The target is an anti-anti-sigma factor from Nocardioides, or possibly one domain of it.

Target sequence: MLLVQSPDVPPVAHFSLSGDLDVFGALALRRSLNRAAHLTCTDLRVDLSGVEFVDASALGVMARTWHDLESEPGTTVSLVRTNRQVRELRAATGLGGRLPDVARSALPQHA

Starting nanobody, numbered sequentially along the chain: EVQLVESGGGVVQPGGSLRLSCVASRIISSNAIMAWYRQTPGNQRDWLATIITPDATNYADSVKGRFTVSRDNAKNTVYLQMNSLRPEDTALYYCRDFGYDYWGQGTLVTVSS

Predicted complex (target, then binder):
């Protein structure tokens, strides 16, 4: 699994993932998101367009990460370009409300 | 290898209550996301409840208002308080640790007269 952070435009940080996302990849993502939050980014966006499959353990780690980051006032974490597998897994694991999609106005290349 | 051990299952009358426990064989992260599922013969495991923190829980519609998930991180234990039990709640109950994809062995709950 490859993780790429785009150059930040505060308060936004954008992370692109590719490959399959397992628990170890989700933990690496958590570390990167925590670092960005400490460096003044408060709108954290995780792009899954390069990810075909997310396992349930990885999704769980992501949900915990989102919850912890959003306990800080003014911090928002969201998903960009989820596929059907991810959306179905969110529903089946009871984590759908914990992993929101980014608002459509924040996706100009898909407007 | 980490194992989760469920307990507290048994036979109870409709309208009764049970509290299930899920104890890890080794220390698990205090930040681990834990969930409860149940399974009847010939069917897939159904999600029931998820706990991220004491204030961050979620429930399936079929159990909302009747079941409460909680955790005691000092004891590596997750609980499922089940009230107003119905015959349809008869199943094998499992806990799951999302952080490391662990499942328990299950504890049987039978709700019958």
């Amino acid at each position: 699994m490859l993780l790429v952070q785009s150059p930040d435009v505060p308060p936004v940080a954008h992370f692109s993932l590719s490959g399959d996302l397992d628990v170890f990849g989700a933990l690496a993502l958590r570390r990167s998101l925590n670092r960005a939050a400490h460096l003044t980014c408060t709108d954290l966006r995780v792009d899954l367009s390069g990810v075909e499959f997310v396992d349930a353990s990885a999704l769980g780690v992501m949900a915990r990460t989102w919850h912890d980051l959003e306990s800080e006032p003014g911090t928002t974490v969201s998903l960009v370009r989820t596929n059907r597998q991810v959306r179905e897994l969110r529903a089946a694991t009871g984590l759908g409300g914990r992993l929101p999609d980014v608002a459509r106005s924040a996706l100009p290349q898909h407007a | 290898e980490v194992q989760l051990v469920e307990s507290g299952g048994g036979v109870v009358q409709p309208g009764g209550s049970l509290r299930l426990s899920c104890v890890a064989s080794r220390i698990i992260s205090s930040n681990a996301i834990m969930a409860w599922y149940r399974q009847t013969p010939g069917n897939q495991r159904d999600w029931l409840a998820t706990i991220i923190t004491p204030d961050a829980t979620n429930y399936a519609d079929s159990v909302k208002g009747r079941f409460t998930v909680s955790r005691d991180n000092a004891k590596n234990t997750v609980y499922l308080q089940m009230n107003s039990l119905r015959p349809e709640d008869t199943a094998l109950y499992y806990c799951r640790d999302f952080g490391y994809d662990y499942w328990g062995q299950g504890t049987l709950v039978t709700v019958s007269s």

All structures and effects on binding described here were computed, not measured.

Round 1 made the edits Asn31Tyr/Ala56Leu, which were predicted to improve binding. In CDR1, Asn31 had hydrogen-bonded to the target's Arg64; tyrosine gave up that bond but lay against Val23, Leu27, Val61 and Arg64. In CDR2, Ala56 had only grazed the target's His67 and Arg98, whereas leucine rested against both, along with Ala63 and Arg64. Added nonpolar contact probably helped, though neither edit could be credited alone. This design became the baseline.

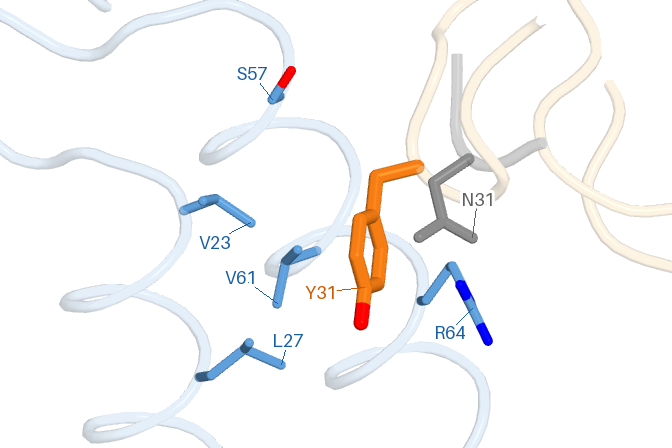
Asn31Tyr with target Val23, Leu27, Val61 and Arg64, the old binder laid onto the new pose (old side chain gray, new one orange, target residues blue). In every panel, a dashed line is a polar contact in that particular model; the text goes by what most predictions agree on, which may be fewer bonds.

Round 2 tried Gly99Tyr in CDR3, and the predicted effect was neutral. Glycine had just brushed the target's Ala56. Tyrosine reached target Ser57, while binder Thr50 lost a contact with target Thr93. A ring against a small polar residue apparently offered little, and Gly99 stayed.

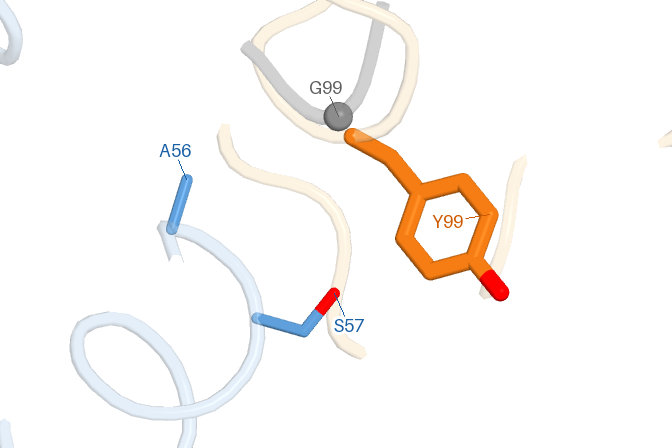
Gly99Tyr beside the target's Ala56 and Ser57.

With Ile33Ser in round 3, the modelled interface deteriorated sharply. This CDR1 isoleucine had sat against the target's Leu59, Gly60, Thr93 and Leu95, but serine only skimmed Gly60 and Leu95. A small polar group probably left this largely nonpolar patch unfilled. New contacts from framework Trp47 to target Ala92 and Thr93 did not compensate, so Ile33 was kept.

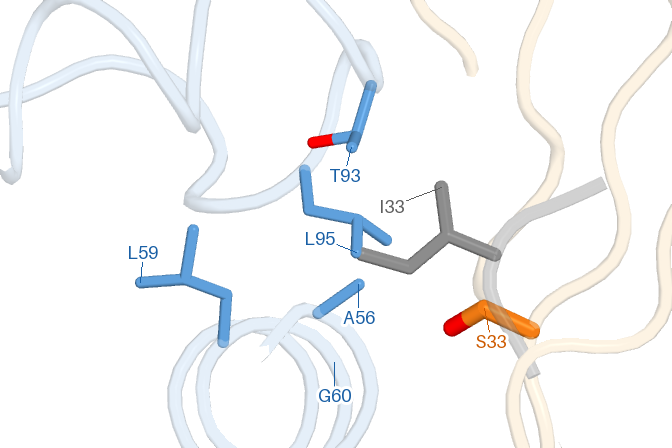
Ile33Ser with Leu59, Gly60, Thr93 and Leu95 of the target.

Round 4, Tyr31Asp, left predicted binding about the same. Aspartate traded the ring's contacts for a salt bridge with target Arg64, and binder Ser30 lost its backbone hydrogen bond to that arginine. The charge pairing may have offset the losses, suggesting that position 31 could engage this surface in more than one way. The baseline was unchanged.

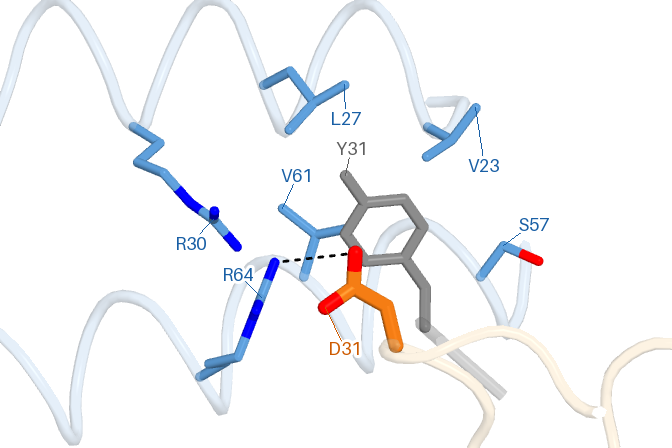
Tyr31Asp near the target's Val23, Leu27, Val61 and Arg64.

The calculation was similarly indifferent to Tyr31Trp in round 5. Tryptophan retained the target's Leu27, Val61 and Arg64 but lost Val23. The larger ring found no new partner, which may be why it brought no gain, and Tyr31 remained.

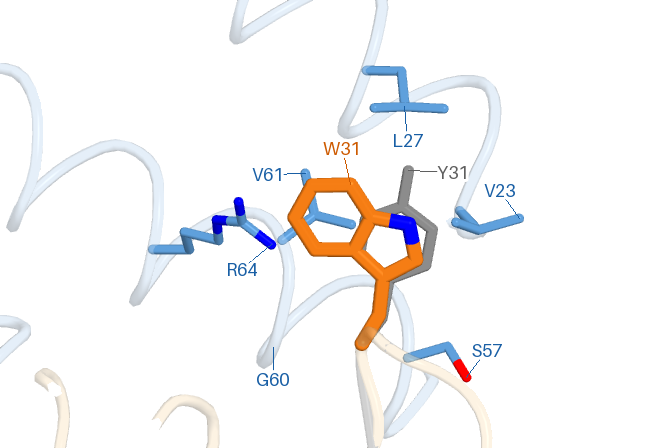
Tyr31Trp with target residues Val23, Leu27, Val61 and Arg64.

Round 6 introduced Ser30Trp in CDR1, and the predicted effect was strongly positive. Serine had contributed a backbone hydrogen bond to target Arg64. Tryptophan kept it and laid its ring against the target's Leu27, Arg30, Val61 and Arg64. An indole suits such a helical surface, since it can cover both aliphatic side chains and the hydrocarbon stems of arginines. Binder Tyr31 now lay against target Val23, Ser57, Gly60 and Val61, so the two rings appeared to share the surface. Despite a few lost contacts elsewhere, this became the baseline.

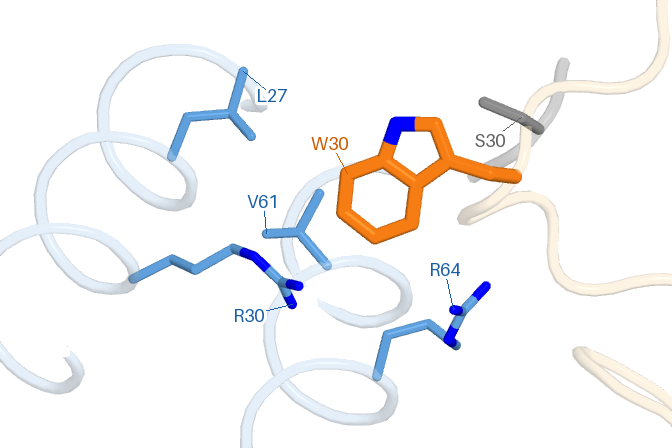
Ser30Trp with the target's Leu27, Arg30, Val61 and Arg64.

In round 7, Tyr31Phe/Phe98Met was heavily disfavored by the calculation. Phe31 kept most of tyrosine's contacts, losing target Gly60. In CDR3, Phe98 had leaned on the target's Ala92 and Thr93, while methionine made only glancing contact with Ala56 and Thr93. Losing that ring looked the likelier cause, although the edits were not separated. Both were discarded.

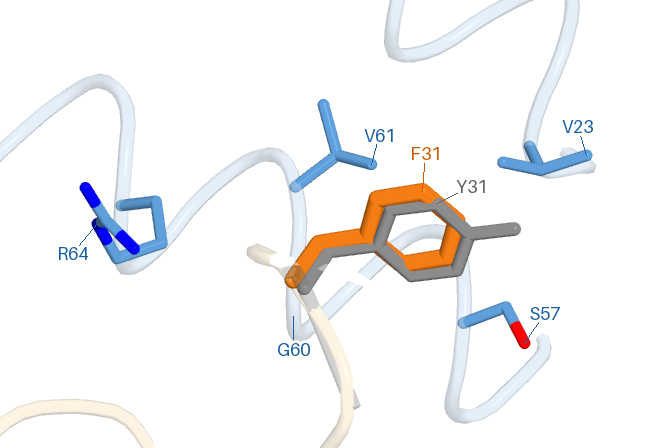
Tyr31Phe alongside target Val23, Ser57, Gly60 and Val61.

Round 8 tested Asp55Ser in CDR2, with no appreciable change in predicted binding. Aspartate had rested against target His67, and serine hydrogen-bonded to it instead. One modest interaction seemed to substitute for another, and the baseline kept Asp55.

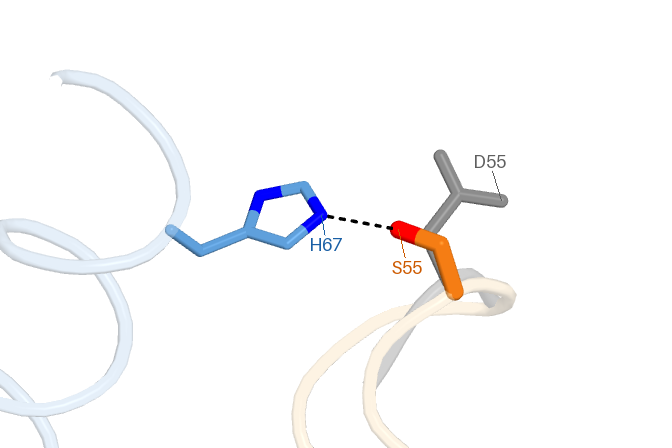
Asp55Ser next to the target's His67.

Trp30Ser/Leu56Lys, in round 9, was predicted to impair binding severely. The variant could not be placed reliably on the target, so its contacts were unknown. It removed the ring that had proved useful in round 6 and put a positive charge where leucine had met the target's Arg64, His67 and Arg98. Both lost packing and charge repulsion were plausible, and neither edit was kept.

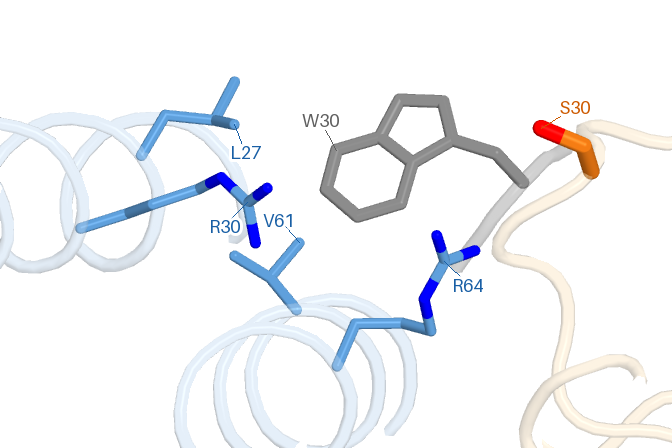
Trp30Ser, laid onto the earlier design's pose, with target Leu27, Arg30, Val61 and Arg64.

Round 10 combined Tyr31Ala/Phe98Val, and the predicted effect was strongly negative. Of tyrosine's partners on the target, alanine retained only Val61. Val98 lost target Ala92 and hardly reached Ala56 and Thr93. Binder Trp30 and Ile33 also lost contacts, with Val61 and Thr93 respectively. Shrinking both aromatic residues probably loosened the fit, and the baseline stood.

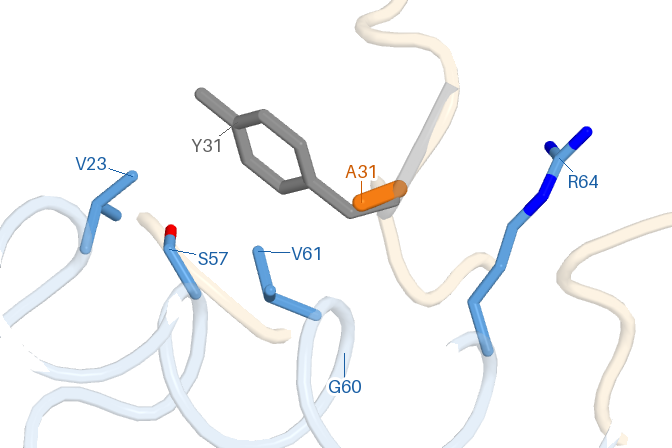
Tyr31Ala with the target's Val23, Ser57, Gly60 and Val61.

Ile33Leu/Leu56Gly followed in round 11 and was strongly disfavored. No dependable binding pose emerged. Leucine moved the branch point of the side chain that had fitted against target Leu59, Gly60 and Thr93, and glycine removed the one that had met Arg64, His67 and Arg98. Either could have been responsible, and both were dropped.

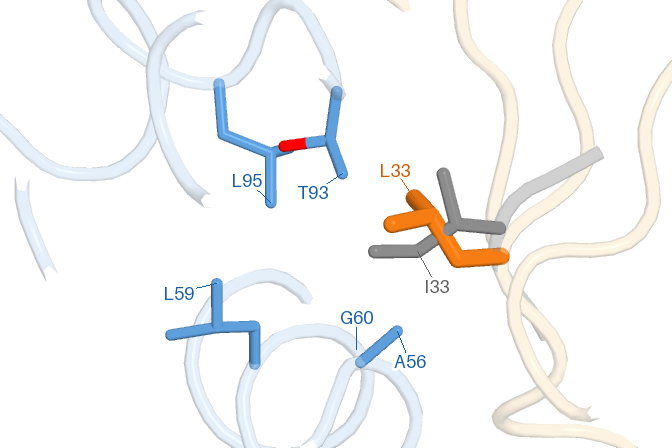
Ile33Leu near target Leu59, Gly60, Thr93 and Leu95.

For Tyr31Arg/Gly99Ile in round 12, the calculation predicted much poorer binding and left the pose uncertain. Arginine brought a positive charge near target Arg64, and isoleucine added branched bulk where glycine had grazed target Ala56 and Ser57. Both positions had tolerated other residues earlier, so size alone was an unconvincing explanation. The cause stayed unresolved, and the pair was set aside.

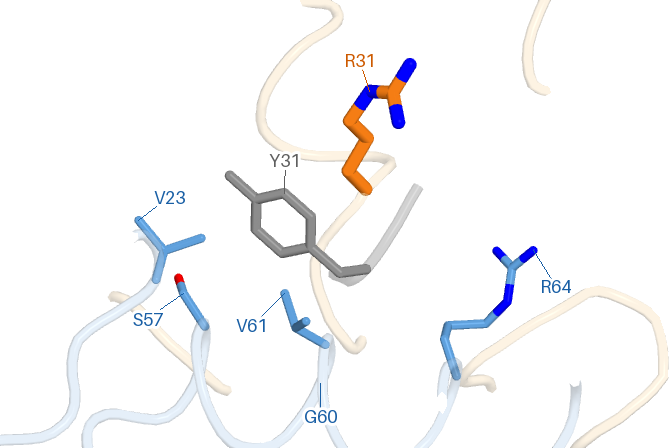
Tyr31Arg, superimposed on the earlier design's pose, with the target's Val23, Ser57, Gly60, Val61 and Arg64.

Round 13 made Thr53Ser/Phe98Glu, and the modelled interface deteriorated badly, with no trustworthy placement of the nanobody. In CDR2, Thr53 had touched target Arg64, and serine lacked its methyl group. The more drastic change put a carboxylate where the phenyl ring had covered target Ala92 and Thr93, which offer no countercharge. That was the likelier culprit, though not isolated. Neither edit was carried forward.

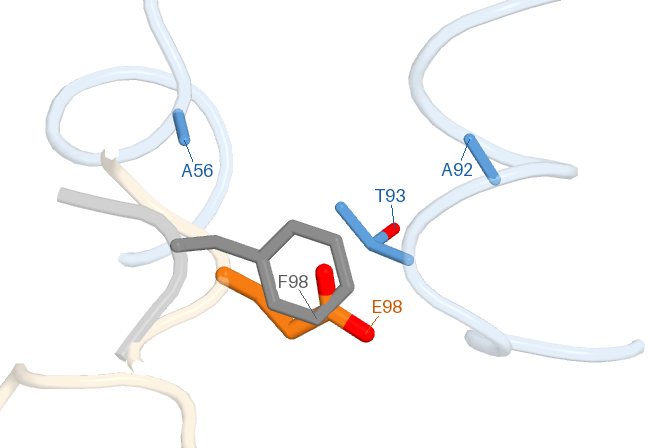
Phe98Glu, laid onto the earlier design's pose, with target Ala56, Ala92 and Thr93.

Phe98Leu alone, in round 14, was predicted to weaken binding greatly. Leucine still met target Thr93 but lost Ala92, and binder Thr50 lost its contact with target Gly94. Being hydrophobic was apparently not enough here: the reach or flat face of the ring seemed to matter, consistent with the variants carrying methionine, valine and glutamate. Phe98 was retained.

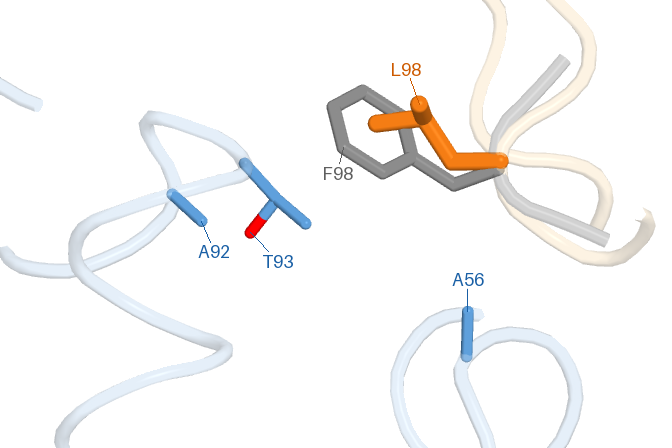
Phe98Leu with the target's Ala56, Ala92 and Thr93.

In round 15, Leu56Glu had a large negative predicted effect, and the model settled on no reliable pose. Leucine had nestled among the target's Arg64, His67 and Arg98, where an acid might seem a natural partner. No new contacts were available to explain the result, but leucine may have been using the nonpolar parts of those side chains rather than their charged or polar groups. That would also fit the lysine and glycine variants. Leu56 stayed.

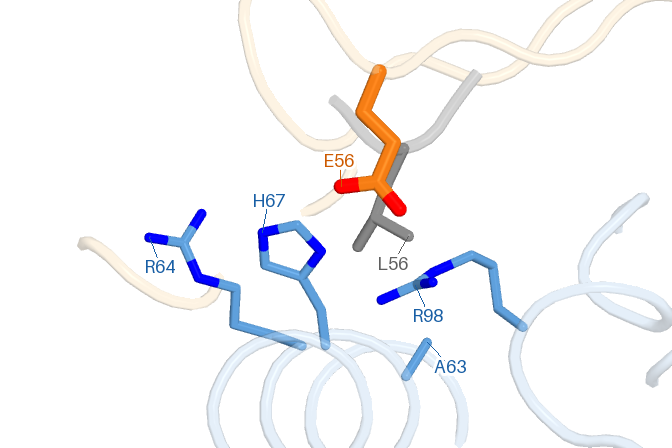
Leu56Glu, overlaid on the earlier design's pose, with target Ala63, Arg64, His67 and Arg98.

Round 16 tried Ile33Phe, which the calculation strongly disfavored. Phenylalanine kept the target's Gly60 and Thr93 and gained Ala56 and Leu95, but lost Leu59. Around it, binder Tyr31 lost target Ser57 and Gly60, and binder Phe98 exchanged target Ala92 for Ala56. The ring probably displaced its neighbours. Together with the serine and leucine variants, this suggested a site sensitive to both size and shape, and Ile33 was kept.

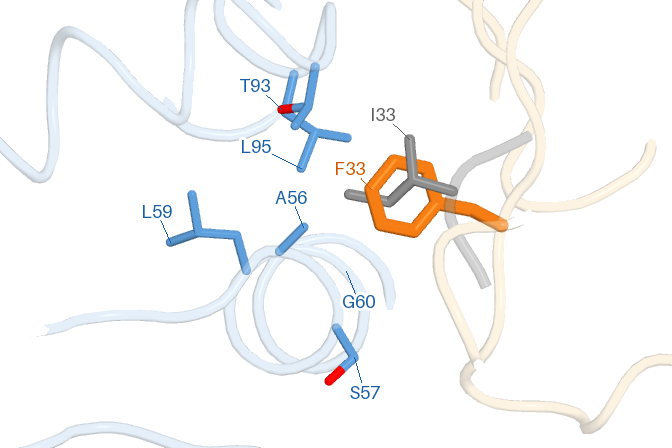
Ile33Phe among the target's Ala56, Leu59, Gly60, Thr93 and Leu95.

The best design overall was the round 6 baseline, carrying Ser30Trp/Asn31Tyr/Ala56Leu. It had a confidently modelled interface and was predicted to bind far better than the starting nanobody.

Final sequence: EVQLVESGGGVVQPGGSLRLSCVASRIISWYAIMAWYRQTPGNQRDWLATIITPDLTNYADSVKGRFTVSRDNAKNTVYLQMNSLRPEDTALYYCRDFGYDYWGQGTLVTVSS

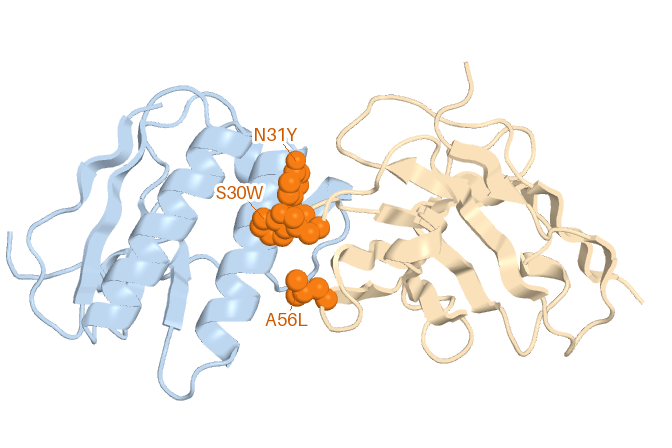
The whole final complex, with the target pale blue, the binder pale orange and the side chains that differ from the start as orange spheres.

Overall, the predictions favored well-fitted nonpolar side chains against this target's helices. They favored tryptophan at binder position 30, over target Leu27, Arg30, Val61 and Arg64; isoleucine at 33, against Leu59, Gly60 and Thr93; leucine at 56, among Arg64, His67 and Arg98; and phenylalanine at 98, on Ala92 and Thr93. Around these, the final model retained hydrogen bonds from binder Thr50 and Asn58 to the target backbone at Thr93 and Gly94, and from the backbones of binder Trp30 and Thr57 to target Arg64 and Arg98.

Binder positions 31, 55 and 99 looked more forgiving, though the neutral swaps at 31 and 99 were made before Trp30 arrived. The predictions argued against shrinking or enlarging Ile33, replacing the ring at 98 even with another hydrophobic residue, and putting a charge at 56, however inviting the target's nearby arginines looked.